# Reviewing a minibinder against a butirosin biosynthesis protein H domain protein

An exposed helical isoleucine marked the site on the target, an Enterobacterales protein containing a butirosin biosynthesis protein H N-terminal domain. All structures and binding outcomes here were computed, and none was tested experimentally.

Target sequence: MTDILYSYEQQLYDRRFMNCAERHAIVFLKERRSEVDWLFYRALVSTDEIWAQIIQQKKPKYNFVSGCFSTQDFAALGIACHELRSDRYAAVKTDVDKLIHQQGFVLISGSVFYFDHCPEFRKKHLHHLVVLCGVDEGGQRYDMVDDNMASVMCRYQYNTRQVADFYENNGDRLVRYFTLDSFDVVQSRDYFKSAFSVYLKNFQDSQRFFTDIIPFLENAFETMDNKLHLLHDSFSVLSGSRHLFSHYLSSLQYKSDWVNDARELGKAAFVLKSLMVKAGITKRIDIDDIATRIEQLRQNEQALLQKLTAIL

Starting binder, 71 residues: MSKIEKAVKEIKKFLESFDGSKADLKELAKLLKKLKKLIREENRVELIDFLKQLIEMISDFEEYIKEVFSD

In silico complex, binder last:
Amino acid sequence: MTDILYSYEQQLYDRRFMNCAERHAIVFLKERRSEVDWLFYRALVSTDEIWAQIIQQKKPKYNFVSGCFSTQDFAALGIACHELRSDRYAAVKTDVDKLIHQQGFVLISGSVFYFDHCPEFRKKHLHHLVVLCGVDEGGQRYDMVDDNMASVMCRYQYNTRQVADFYENNGDRLVRYFTLDSFDVVQSRDYFKSAFSVYLKNFQDSQRFFTDIIPFLENAFETMDNKLHLLHDSFSVLSGSRHLFSHYLSSLQYKSDWVNDARELGKAAFVLKSLMVKAGITKRIDIDDIATRIEQLRQNEQALLQKLTAIL
Amino acid sequence: MSKIEKAVKEIKKFLESFDGSKADLKELAKLLKKLKKLIREENRVELIDFLKQLIEMISDFEEYIKEVFSD
Repeated sequence: MTDILYSYEQQLYDRRFMNCAERHAIVFLKERRSEVDWLFYRALVSTDEIWAQIIQQKKPKYNFVSGCFSTQDFAALGIACHELRSDRYAAVKTDVDKLIHQQGFVLISGSVFYFDHCPEFRKKHLHHLVVLCGVDEGGQRYDMVDDNMASVMCRYQYNTRQVADFYENNGDRLVRYFTLDSFDVVQSRDYFKSAFSVYLKNFQDSQRFFTDIIPFLENAFETMDNKLHLLHDSFSVLSGSRHLFSHYLSSLQYKSDWVNDARELGKAAFVLKSLMVKAGITKRIDIDDIATRIEQLRQNEQALLQKLTAIL
Repeated sequence: MSKIEKAVKEIKKFLESFDGSKADLKELAKLLKKLKKLIREENRVELIDFLKQLIEMISDFEEYIKEVFSD
């Protein structure tokens, strides 16, 4: 099957910080309500929280809990999230087709075993969530958007039998959709500026994440492959966090040097993420280089946080 | 040694000097385009996770992602 790129706000499709359900939803919501960038004030997660969830608790990255996308924050944009579940696709199909026409898209869960755009096709069952964004007049073929094997969003077409097989062969059997009502944009803007000020006032981060990485790499109790995997995921979350937070700052016209600082933090964390992949593949790690980059990242993070206190 | 095994070896050798510069990211994108093609042509499903890992090394950089997926 040929990968046909879907046109989307690629800067918001952040695989580093969001799971598939979140990034698929945000990309499609952005097309319908540009103010969804305002949700990302909560993307500024503390590095203490990254350390606790990923290094200490060993959570898979897709299970990281950021506090983004609360029901209250969605409601401030006039957005509500809804779910349908059934053992059989036939029982939800009429609703799904209607929702595609009315809302433009739905998210649907299932097994990638049944989709020939997936490398797992007929080989491996993996849980995944995809977007259905079109259905033909006869209700027989769907337009689908999903990421390809390189995690880039593409357009695909599947018939009803294929979608039903996907949906029914996974434990979740979930349809998720969003309703968008009119909202007071001025009131919403004030809500998000106030919510950010409150969040920042209560923001606490010891930054021990940065000081504890080298001791963590040097400990004798974990394999190097496991340490590199956990650090890769930690830097991934940090990178996506500061990247998405820069979107919040830009979208509400905070100072351009704050936006640039957050972007540069995201880029620096991304390089460290990539260096963890390199180290795992080459079986070599330059500890002195890593330590230098980490200390620069810590200093730049602290400098941005100090600038942000101006809103308090 | 097969074409895909040579391509994997070339990528690993390249990575030894990788430092995250724009020049390195651009070269990695070219190597990944070649690897993607070979995985598909030889149906080497076991290398998909390796390709996904490597693509994550360039994924913030739209121009390199577009290069890998341009036909």

That isoleucine, target I281, lay against binder K12, L15, F50 and L54. Binder helix 3 also reached target M149 and A150. Each step mutated the reference, meaning the best design so far.

## Step 1

The predicted binding call for L15K, K52H and D60G was a large loss. In the reference, L15 in helix 1 touched target I281, while K52 in helix 3 and loop residue D60 formed salt bridges with target E120 and R16, respectively. The variant could not be placed reliably, leaving the cause unresolved.

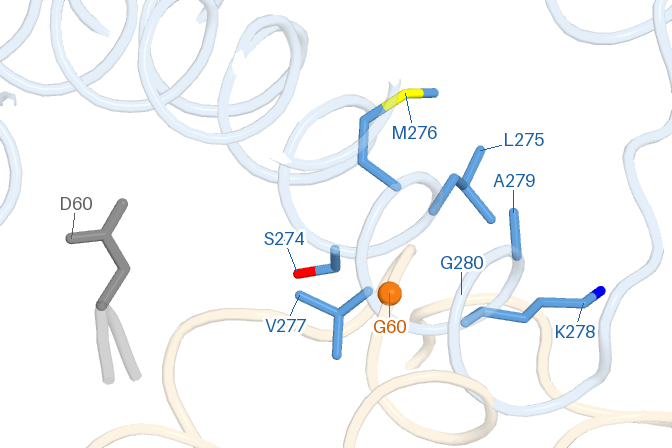
D60G overlaid on the earlier pose near target S274 to G280, with the old side chain gray, the new one orange and target residues blue. In every panel, a dashed line is a polar contact in that particular model; the text counts only contacts that most of the models share.

## Step 2

What D19I, M57F and E62P did was reduce predicted binding. In helix 3, the bulkier F57 reached target K278 but lacked methionine's backbone hydrogen bond to target S274, which may have hurt. Neither I19 in a loop nor P62 in helix 4 held a steady contact.

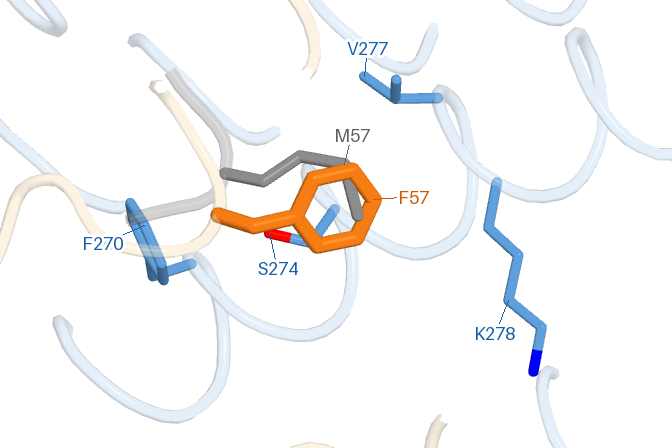
M57F beside target F270, S274, V277 and K278.

## Step 3

Compared with the reference, L15F, Q53R and E62N produced looser modelled binding. F15 touched target V277 as well as I281, but position 53 in helix 3 left V277, and position 62 left target Q10. The binder shifted, perhaps to accommodate the new ring.

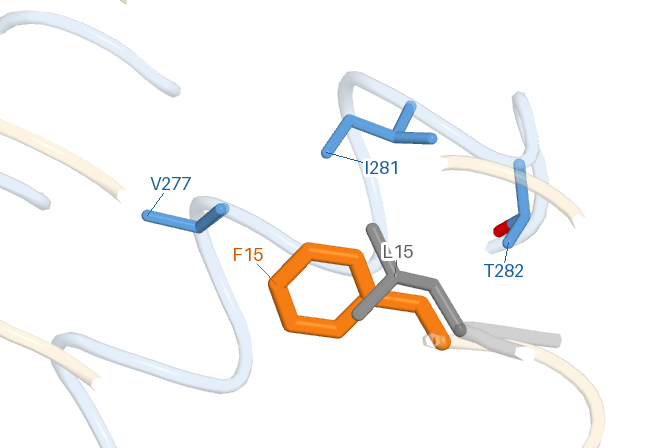
L15F beside target V277, I281 and T282.

## Step 4

The predicted call for E62P alone was a gain, and it became the reference. Glutamate had rested against target Q10, whereas proline only grazed Q10 and Q11, so contacts did not explain the gain. Proline may have steadied the start of helix 4. The result pointed to the other two mutations as the trouble in step 2.

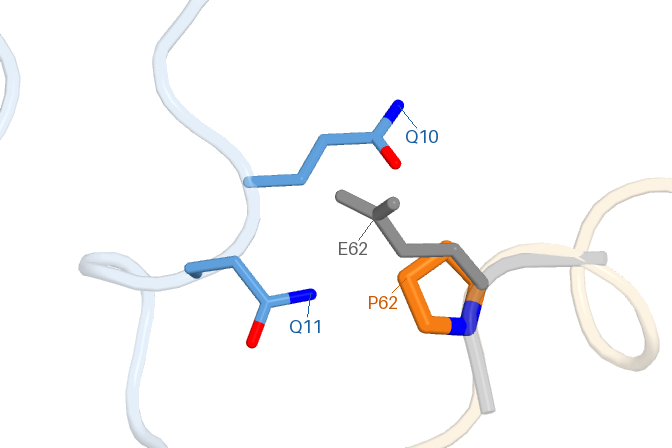
E62P beside target Q10 and Q11.

## Step 5

Together, K52D and S59W reduced predicted binding. Charge reversal at 52 removed the salt bridge to target E120 and the packing against target M149. Loop residue 59, previously marginal, now met target R15, A150 and S151, hydrogen bonding to the last, but apparently did not compensate.

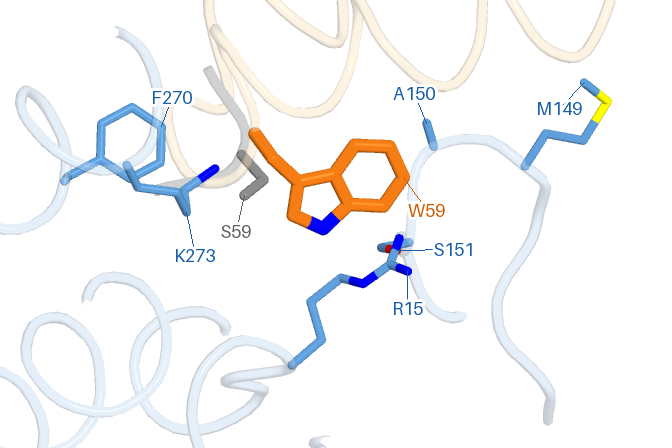
S59W among target R15, A150, S151 and F270.

## Step 6

Against the reference, F18L produced much looser predicted binding. This loop phenylalanine had lain against target L275 and K278. Leucine kept the backbone hydrogen bond to K278 but lost the packing, and binder D19 lost its backbone bond to target R293. Hydrophobicity without the ring's shape seemed insufficient.

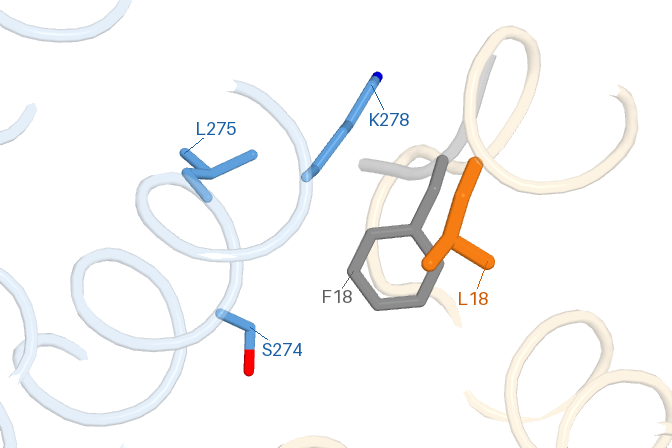
F18L beside target S274, L275 and K278.

## Step 7

The computed call for E16D, F18M and F50L was a large loss. In helix 1, D16 traded contacts with target K278 and T282 for a salt bridge to R284, while L50 in helix 3 stayed on target I281. M18 only brushed K278, making the missing ring a plausible cause, though not an isolated one.

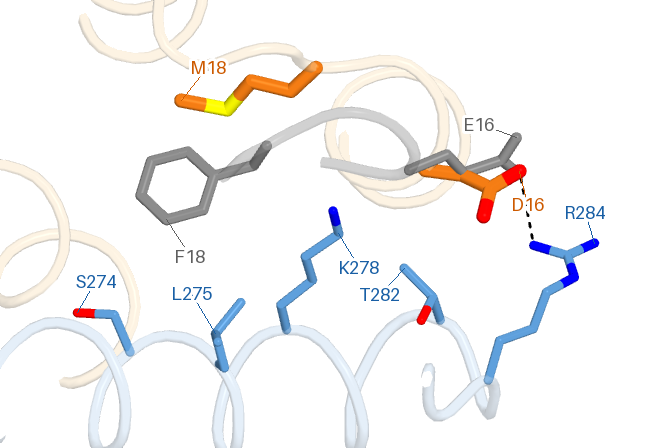
E16D and F18M near target L275, K278, T282 and R284.

## Step 8

What I55V and D60E did was sharply reduce predicted binding. I55 in helix 3 had touched target A150, and D60 had met target R16 and F270. Both mutations were conservative, yet no dependable pose emerged to explain the loss.

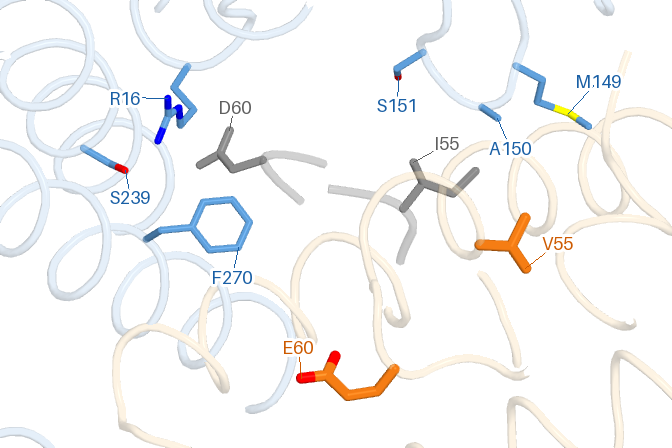
D60E and I55V overlaid on the earlier pose near target R16, M149, A150 and F270.

## Step 9

L25Y, D49H and F61K produced tighter predicted binding than the reference, and all were carried forward. L25 in helix 2 had made no lasting contact; tyrosine reached target F270, V271 and S274 and hydrogen bonded to S274. A ring tipped with a hydroxyl suited that mixed surface, making it the likeliest contributor, although it was not tested alone. Position 49 in helix 3 stayed off the target, and loop residue 61 still touched F270.

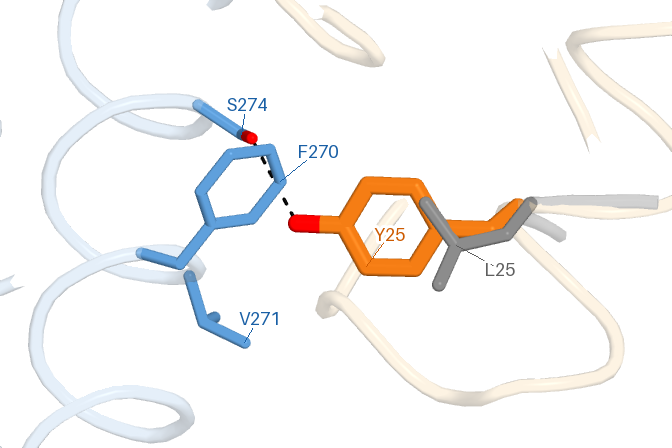
L25Y beside target F270, V271 and S274.

## Step 10

The predicted call for F18M alone was a large loss. Methionine retained the backbone bond to target K278 but gave up the packing against S274, L275 and K278. Binder L15 and D19 also lost backbone bonds, and Y25 left target F270, suggesting that the ring had helped seat its neighbours.

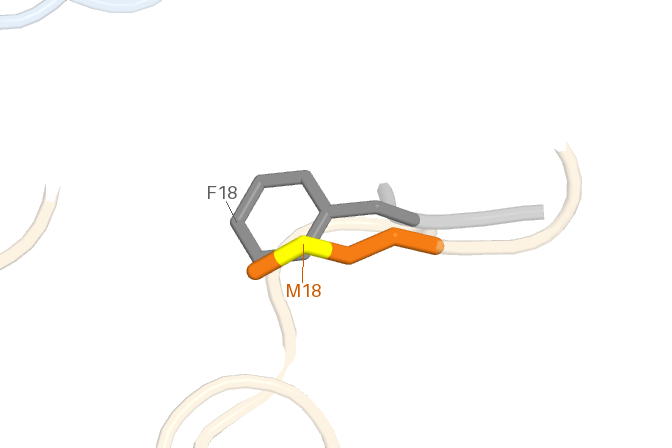
F18M, with the old binder overlaid on the new pose.

## Step 11

Together, L15T and F69Y greatly reduced modelled binding. T15 still touched target I281 but lost the backbone bond to target K278, while position 69 in helix 4 remained on target A150. Threonine, smaller, more polar and less suited to helices than leucine, was the more plausible cause, but the pair was not separated.

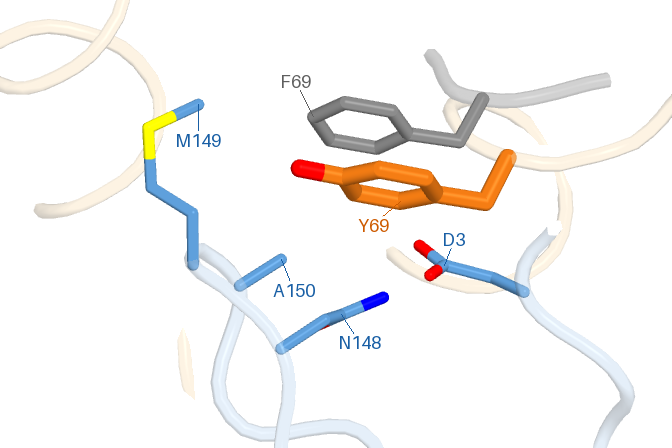
F69Y near target D3, N148, M149 and A150.

## Step 12

Compared with the reference, F18A produced far looser predicted binding. The backbone bond to target K278 again survived, but a methyl group could not replace the ring against S274, L275 and K278. Binder Y25 also lost its contact with target F270 and its hydrogen bond to S274, consistent with the two rings working together.

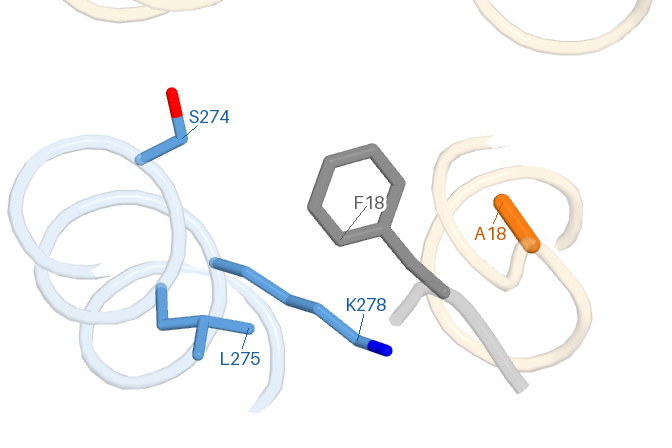
F18A beside target S274, L275 and K278.

## Step 13

The computed call for F69M was essentially no change, and the reference kept F69. Both side chains rested on target A150, suggesting that this small nonpolar contact did not require a ring.

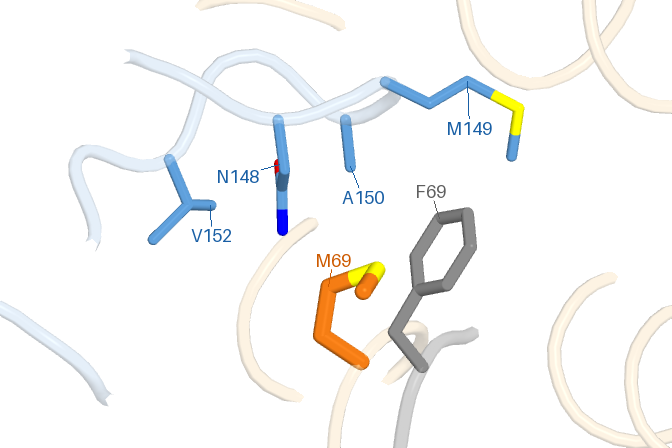
F69M near target N148, M149, A150 and V152.

## Step 14

What D19K and D60G did was boost predicted binding, and both joined the reference. K19 kept the backbone bond to target R293. D60 had contacted target R15 and R16 but sat close to the like charge of target D14; glycine only skimmed R16 and F270. Relief of that repulsion, or a freer loop backbone, may have helped, though neither mutation was isolated. D60G had also appeared in step 1, so it did not by itself rule out a gain.

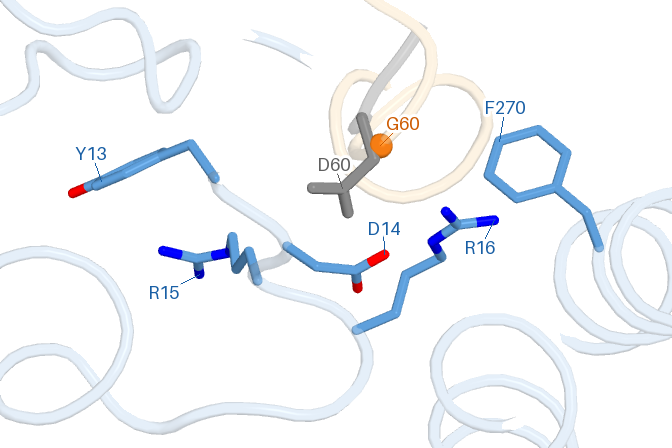
D60G near target D14, R15, R16 and F270.

## Step 15

K19Y, M57D and S59D produced much looser modelled binding than the reference. Y19 added contacts with target D286 and D289, and position 59 remained peripheral. D57 gained hydrogen bonds to target H232 and K273 but lost its hold on S274, while binder Q53 and L54 left target I281. Placing a charge against nonpolar target V277 may have cost more than the new bonds returned.

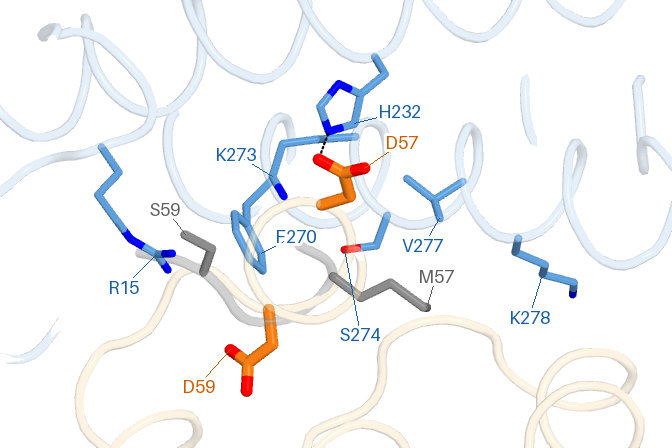
M57D and S59D near target R15, H232, K273, S274 and V277.

## Step 16

The predicted call for F18W was a loss. Tryptophan preserved the packing against target S274, L275 and K278 and the backbone bond to K278, so contacts did not explain the decline. It was milder than with the nonaromatic replacements, suggesting that a ring helped but the larger one fitted less well.

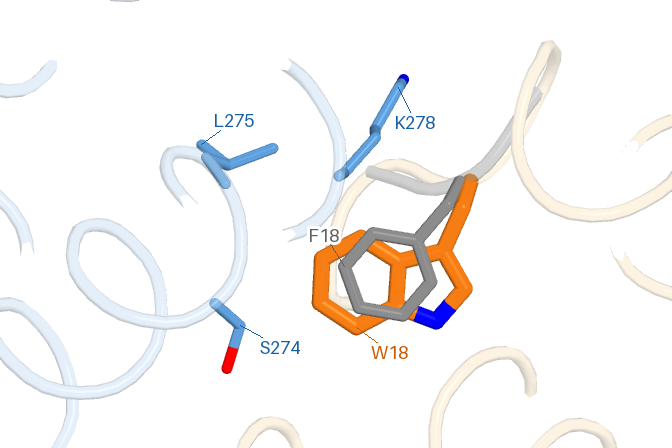
F18W beside target S274, L275 and K278.

## The resulting design

The best design came from step 14 and carried D19K, L25Y, D49H, D60G, F61K and E62P. Its predicted binding was far better than the start's, with a confidently modelled interface.

Final sequence: MSKIEKAVKEIKKFLESFKGSKADYKELAKLLKKLKKLIREENRVELIHFLKQLIEMISGKPEYIKEVFSD

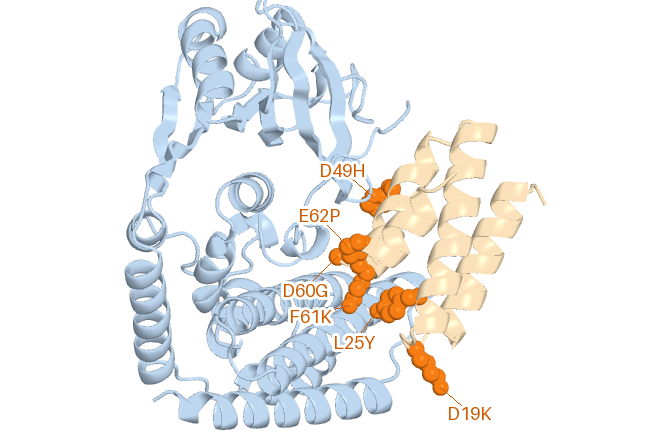
The whole final complex, with the target pale blue, the binder pale orange and side chains changed from the start as orange spheres.

## What the predictions favored

The clearest preference was for phenylalanine at binder position 18, against target S274, L275 and K278. Leucine, methionine and alanine were very costly there, and tryptophan less so.

Combined mutations supported, less directly, tyrosine at 25 against target F270, V271 and S274, leucine at 15 beside target I281, methionine at 57 against target S274 and V277, and lysine at 52 opposite target E120. Binder F50 and L54 completed the nonpolar cover of I281, while L51, I55 and I65 covered the target patch of M149, A150 and V152. Proline was favored over glutamate at 62, and position 69 accepted phenylalanine or methionine.

The predictions leaned against polar residues at 15 and acids at 52, 57 and 60, although none was tested alone. Overall, they favored keeping close aromatic and aliphatic packing along the target helix from F270 to I281, and did not reward new polar contacts gained at its expense.